Reshaping a minibinder for a GNAT family acetyltransferase

The starting design is a helical minibinder of 77 residues that rests mainly its second and third helices against a GNAT family N-acetyltransferase from Nitrobacteraceae. Nothing here is measured: every structure and every effect on binding is a model's prediction.

The target: MNEHFQALPIDHQDAIAAYPLVFMHDASITTQQWLRFVRRRSRGSSLQTGLIAIRDRRGVIHALFSYRVDSDLRVRKRLSISDLIVAHLPGSRIDDAVSSVVADVSAQHGCQIVTIERPFATPSARRTGCPTAEALLRRNRRVN

The starting binder: MLREIVKEFVFKKGSKLEKLIKEIIKLDEEGFKKNLIGQAMIALRQKFPEFSEEEFKEMEKIVEEEFEKLKKKVKKE

Backbone model:
């Protein structure tokens, strides 16, 4: 089933809905840890950080990521993507949706460069990388 | 047939999905249920891509039914 995906910032009200995706990614993360993480991100008054959920029309969250905009007086603005979690529904275009959302966030903040921090933190991830993260990096290089 | 697959893959004791279900039940939050069923269905589609859309819709019903059964059992604990 192909899905139309919508990206929205995650706040405290939406944090609960995202936990199943987070748990499937890393079962050691408790609901308390996740909610505390989101609360800290929601309380920031800076437009320099954020947390985005990508959901289908039914409200199921298929991906999320956190981001930070780094500004340097001598260097271009950079969008740093971290905590990228993707549930790959067979036949879906979730990777395309993630790339499009990142490009939109980059444009919204005037960033010239997109980087991905620690695309995988697990032992197996260190050996192979993340297909979604690699696709994202390639698309951003080609666009820029 | 489909129920046995759902029970073995989603509700098998000690499985990742069964652990998630028990965590969700403890919180008793309605917002978790939709995304729990969603993640269970994504996992089922990943593991068993050969089934039809009609069969996946039936499996989704079964996931919800078995979730409600487990919810009632956990209330007794």
């Amino acid at each position: 089933m192909n899905e139309h995906f919508q990206a929205l910032p995650i706040d405290h009200q939406d944090a609960i809905a995202a936990y199943p995706l987070v748990f499937m990614h890393d079962a050691s993360i408790t609901t308390q840890q996740w909610l505390r993480f989101v609360r800290r991100r929601s309380r920031g008054s800076s437009l320099q950080t954020g947390l985005i959920a990508i959901r289908d029309r039914r409200g199921v969250i298929h991906a999320l990521f956190s981001y930070r905009v780094d500004s340097d007086l001598r260097v271009r603005k950079r969008l740093s993507i971290s905590d990228l979690i993707v549930a790959h529904l067979p036949g879906s275009r979730i990777d395309d949706a993630v790339s499009s959302v990142v490009a939109d966030v980059s444009a919204q903040h005037g960033c010239q460069i997109v980087t991905i921090e620690r695309p995988f933190a697990t032992p197996s991830a260190r050996r192979t990388g993340c297909p979604t993260a690699e696709a994202l990096l390639r698309r951003n290089r080609r666009v820029n | 047939m489909l129920r046995e697959i759902v029970k073995e893959f989603v509700f098998k004791k000690g499985s990742k999905l069964e652990k998630l279900i028990k965590e969700i039940i403890k919180l008793d939050e309605e917002g978790f249920k939709k995304n729990l069923i969603g993640q269970a269905m994504i996992a089922l589609r990943q593991k068993f891509p050969e089934f039809s859309e009609e069969e996946f819709k039936e499996m989704e019903k079964i996931v919800e039914e078995e979730f409600e059964k487990l919810k009632k059992k956990v209330k007794k604990e």

The binder's second helix covers target Y19, P20, F23 and M24. Its third runs from target I16 across to L89 and P90, with binder K34, N35, Q39 and Q46 hydrogen bonding to the target's backbone along the way. Each mutant is built on the incumbent, the best design so far, and judged against it.

In the third helix, binder I42 touches target H62, A87 and L89, while binder R45 lies against target L89 and P90. Would I42->V/R45->Y be worth keeping? No, predicted binding declines sharply. The tyrosine keeps the arginine's partners, but the shorter valine loses target H62. Thinner packing or the stiff ring could be responsible.

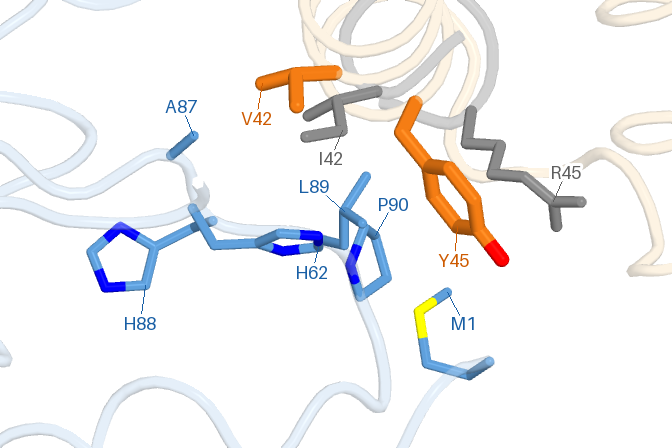
I42->V/R45->Y near target H62, A87, L89 and P90, with old side chains gray, new ones orange and target residues blue. Here and below, any dashes link polar atoms that lie close in one sampled model; the text counts only contacts that most of the models share.

Binder E60, in the fourth helix, forms a salt bridge with target R58. Does E60->A strengthen or weaken the complex? In the model it does neither. Alanine has no lasting contact with the target, so the bridge seems to contribute little, as is common for charge pairs exposed to water.

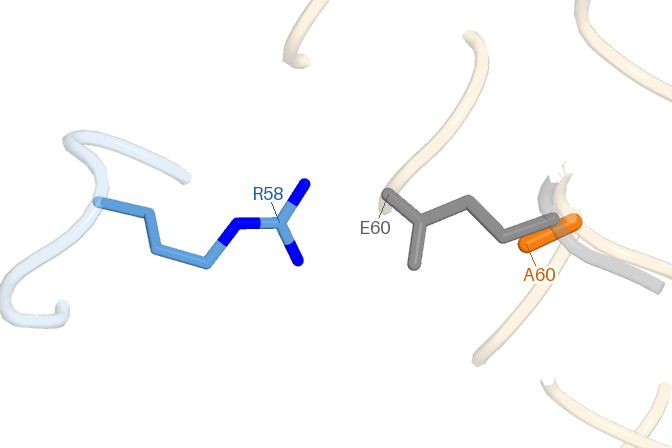
E60->A beside target R58.

Binder N35, in the third helix, hydrogen bonds to the backbone of target A17, G59 and I61 and touches A17 and P20. How does N35->D alter recognition of the target? Predicted recognition is essentially unchanged. Aspartate keeps the packing but bonds only to target I61. Its similar shape and polarity may be enough.

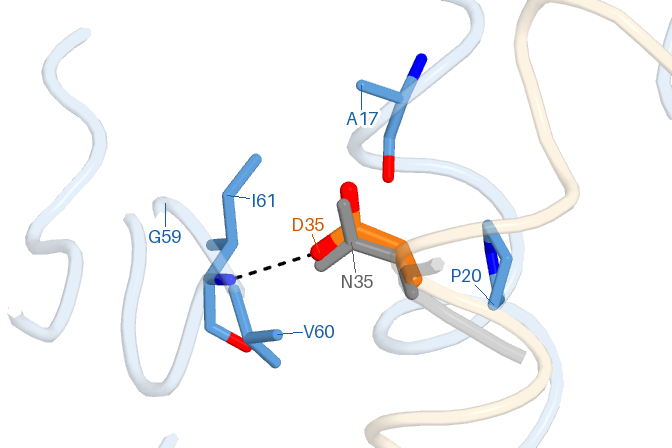
N35->D among target A17, P20, G59 and I61.

A turn along, binder Q39 nestles against target P20, L21 and M24 and bonds to the backbone of I61. Would ordering Q39->W give us a better binder? No, the prediction is a far worse one. Tryptophan adds target A87 but loses the backbone bond, and binder N35 lets go of target P20 and G59. The large ring probably crowds the site.

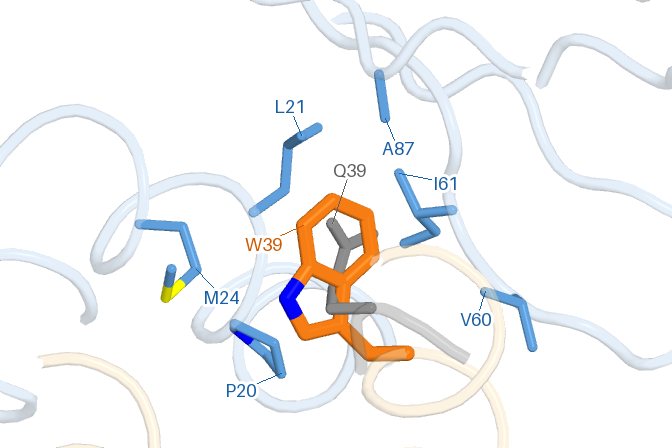
Q39->W among target P20, L21, M24, I61 and A87.

Return to binder N35 and its bonds to target A17, G59 and I61. How does N35->H affect the favorability of binding? Computed favorability goes down. Histidine touches target A17 and retains only the bond to G59, while binder Q39 loses target M24. A rigid ring may fit this space less well than an amide.

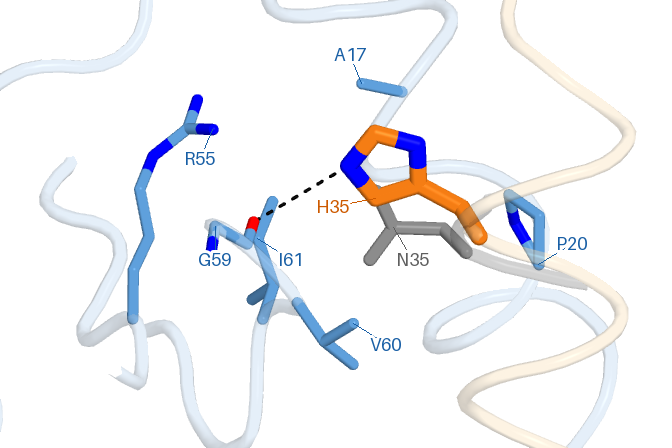
N35->H with target A17, P20, G59 and I61.

Would N35->R, putting a long, positive side chain in place of that same backbone-binding amide, be worth adopting? No, modelled binding falls steeply. The mutant has no reliable placement on the target, so there are no contacts to read. Arginine is plausibly too long to fit.

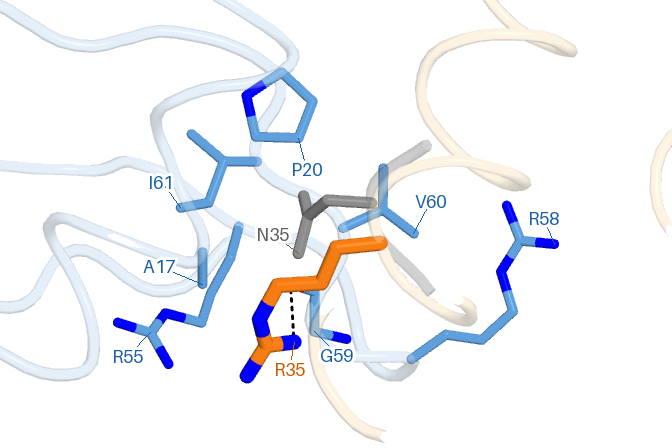
N35->R with target A17, R55, R58 and I61.

Binder Q39 lies between the target helix carrying P20 and the backbone of target I61. Does Q39->Y strengthen or weaken the complex? It greatly weakens the predicted complex. Tyrosine touches target P20, L21 and I61 and even keeps the backbone bond, but loses M24. Since tryptophan also fares badly, bulk is a likelier problem than that bond.

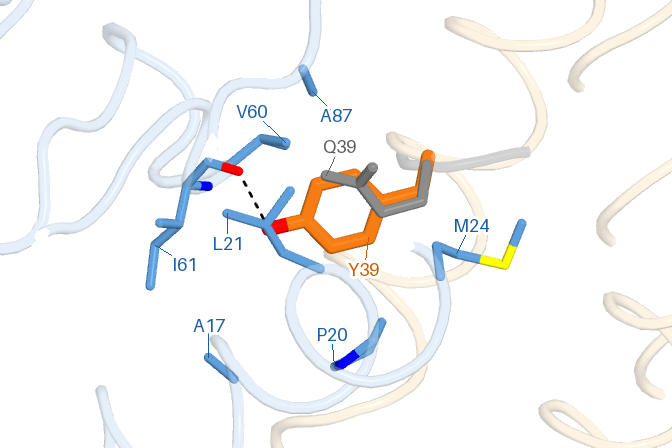
Q39->Y among target P20, L21, M24 and I61.

Binder N35 holds the target's backbone, and binder I42 meets target H62, A87 and L89. What does N35->Y/I42->V do to recognition? It becomes much worse in the model, which settles on no trustworthy arrangement. An oversized ring at binder position 35 would fit the earlier results, but the valine may share the blame.

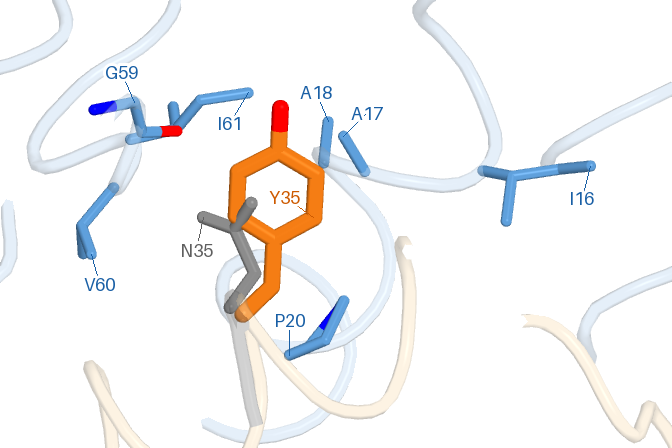
N35->Y laid onto the earlier design's pose, near target A17, P20, G59 and I61.

Now take binder N35, bonded to target A17, G59 and I61, together with binder R45, beside target L89 and P90. Would N35->V/R45->I give us a better binder? No, we should expect a much poorer one. Isoleucine preserves the arginine's contacts, whereas valine touches only target A17. Losing the polar side chain is a likely cause, though neither swap is tested alone.

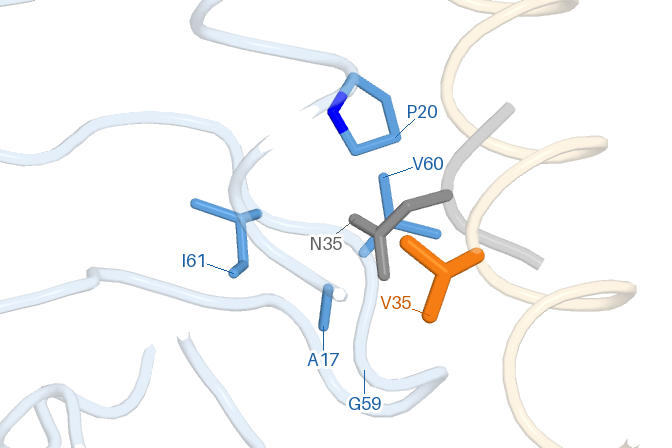
N35->V near target A17, P20, G59 and I61.

N35->Q lengthens the binder side chain that meets target A17, G59 and I61 by one carbon. Does binding become more or less favorable? By computation it is about the same, and the starting design remains the incumbent. Glutamine bonds to the backbone of target G59 and I61 and touches A17, P20, V60 and I61. A flexible amide can apparently do asparagine's job.

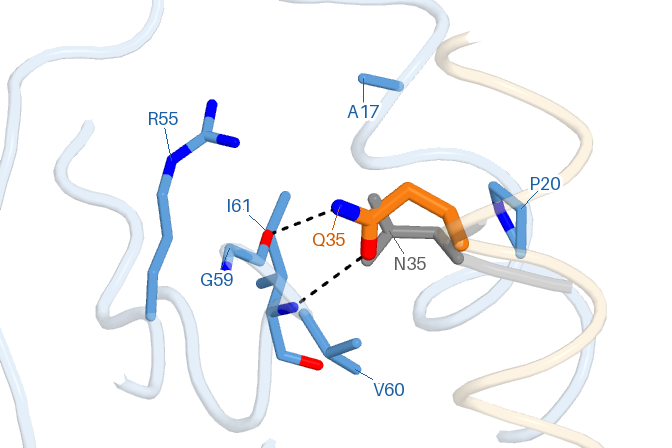
N35->Q among target A17, P20, G59, V60 and I61.

In the second helix, binder L27 leans on target T31. Would L27->E be worth keeping? Yes, predicted binding improves, and this mutant becomes the incumbent. Glutamate makes no persistent contact with the target, so the contacts do not explain the gain. Perhaps a charged group suits this edge of the interface better than a greasy one.

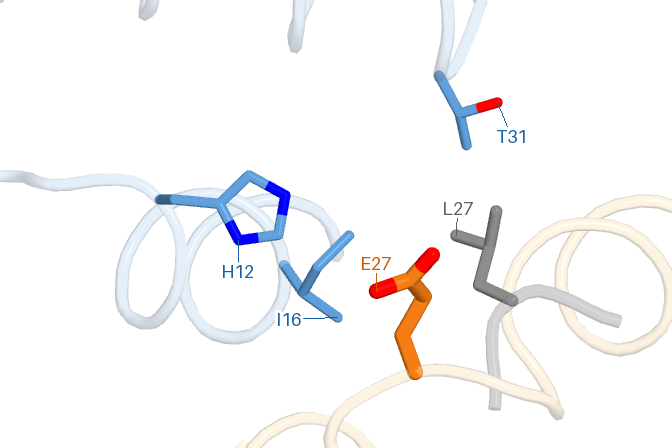
L27->E near target H12, I16 and T31.

In this incumbent, binder loop residue E29 has no stable target partner, and binder F32, in the third helix, touches only target P20. Does E29->D/F32->M strengthen or weaken the complex? It strengthens the modelled complex, and both swaps are carried forward. Methionine reaches target I16 as well as P20, while aspartate just grazes I16. The flexible methionine may follow this nonpolar surface better, but the credit belongs to the pair.

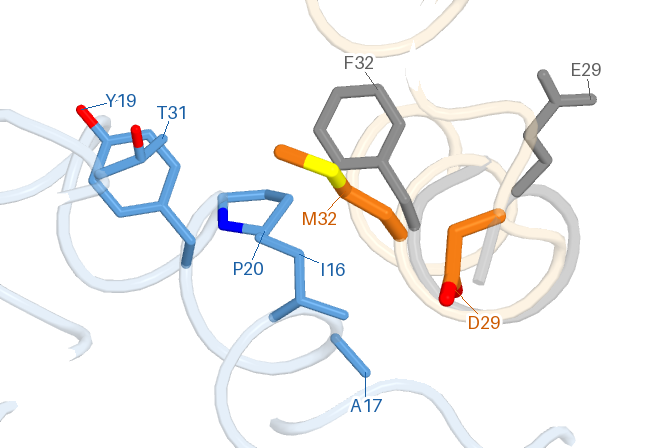
E29->D/F32->M near target I16, A17, Y19 and P20.

Binder L36, in the third helix, also rests on target P20. How does L36->A alter recognition? Predicted recognition hardly moves, so leucine stays. Alanine still reaches the proline, and binder K16 and L17 pick up target M24. The extra bulk of leucine appears dispensable.

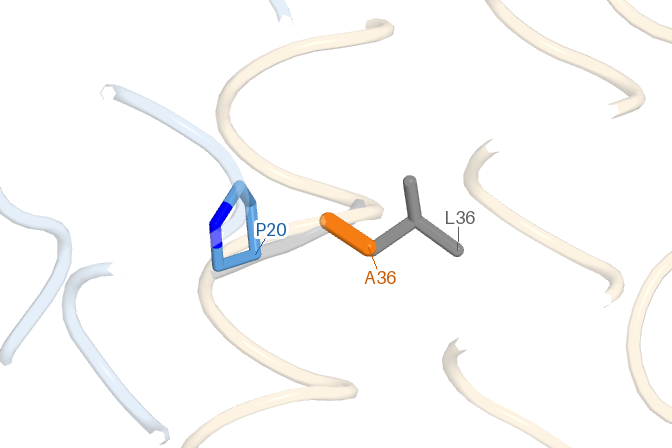
L36->A beside target P20.

Binder L20, in the second helix, sits against target Y19 and F23, and binder G38, in the third, brushes target V60. Would ordering L20->A/G38->P get us a better binder? No, a far worse one is predicted. Alanine loses target Y19, proline presses against V60, and binder N35 and E60 lose their links to target G59 and R58, respectively. Proline may distort the helix, and reduced hydrophobic cover may also hurt.

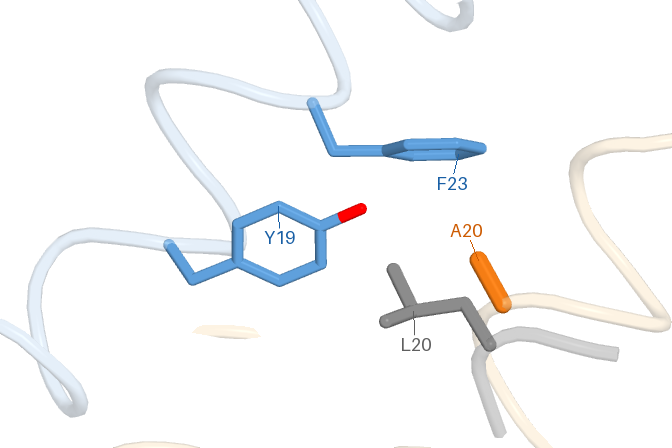
L20->A beside target Y19 and F23.

Binder E23, in the second helix, hydrogen bonds to target T31, while binder Q39 still meets target P20, L21, M24 and I61. How is the favorability of binding affected by E23->I/Q39->H? In the model it is practically unaffected, and the incumbent stands. Isoleucine turns to target Y19 and F23; histidine keeps L21 and the bond to I61. A smaller, polar ring may be tolerable, or one swap may offset the other.

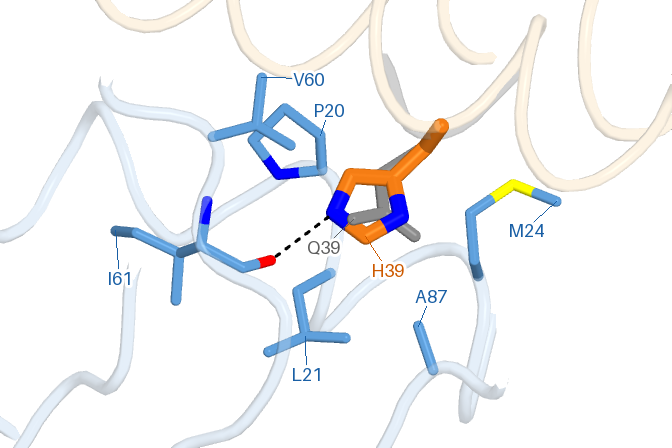
Q39->H among target P20, L21, M24 and I61.

Binder G31, early in the third helix, only skims target A17. Is G31->K worth adopting? Not especially; predicted binding barely changes, and glycine stays. Lysine forms a salt bridge with target D14, whose benefit may be cancelled by the cost of pinning down a flexible, hydrated side chain.

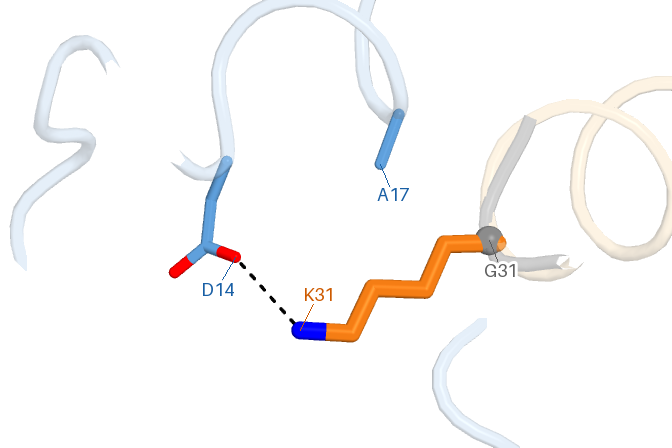
G31->K near target D14 and A17.

Binder D29 lightly touches target I16, and binder Q39 joins target P20, L21 and M24 to the backbone of I61. Does D29->Q/Q39->L strengthen or weaken the complex? It weakens the computed complex severely. The new glutamine settles on target I16, but leucine touches only V60, and binder K34 and E23 lose their hydrogen bonds to the target. Removing the amide at binder position 39 is the likelier cause, although the swaps are not separated.

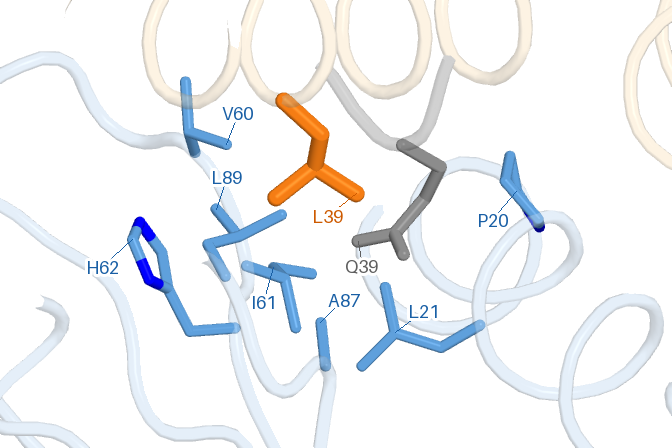
Q39->L among target P20, L21, V60 and I61.

The best design overall carries L27->E/E29->D/F32->M. It is predicted to bind far better than the start, and its interface is modelled with confidence.

Its sequence: MLREIVKEFVFKKGSKLEKLIKEIIKEDDEGMKKNLIGQAMIALRQKFPEFSEEEFKEMEKIVEEEFEKLKKKVKKE

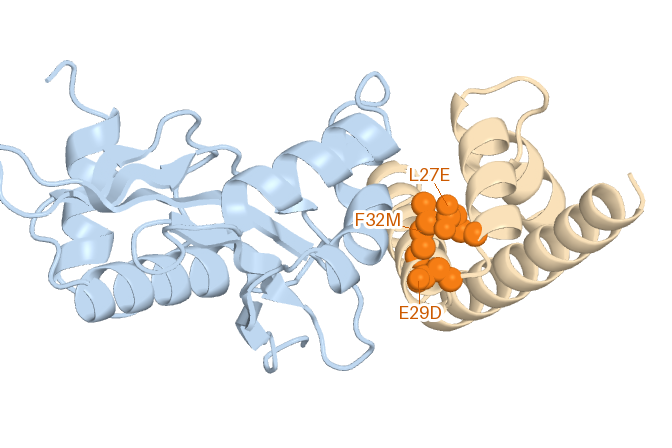
The whole final complex, with the target pale blue, the binder pale orange and the side chains of L27->E/E29->D/F32->M as orange spheres.

So what does this target want? The predictions favor a helix that offers modestly sized polar side chains to the target's backbone around G59 and I61. Binder position 35 takes asparagine, aspartate or glutamine, and position 39 suits glutamine, with histidine tolerated in one pairing. Around them, the favored design lays binder L20, M32 and I42 on nonpolar target surface, while binder K34 and Q46 bond to more backbone. Glutamate is preferred to leucine at binder position 27, and D29 with M32 is favored as a pair. Salt bridges to target R58 or D14 make little predicted difference.

The predictions argue against histidine or arginine at binder position 35 and large aromatics at 39. Less certainly, because the evidence comes from paired swaps, they also discourage valine or tyrosine at 35, leucine at 39, trimming binder L20 or I42, hydrophobic replacements for binder R45, and proline within the third helix.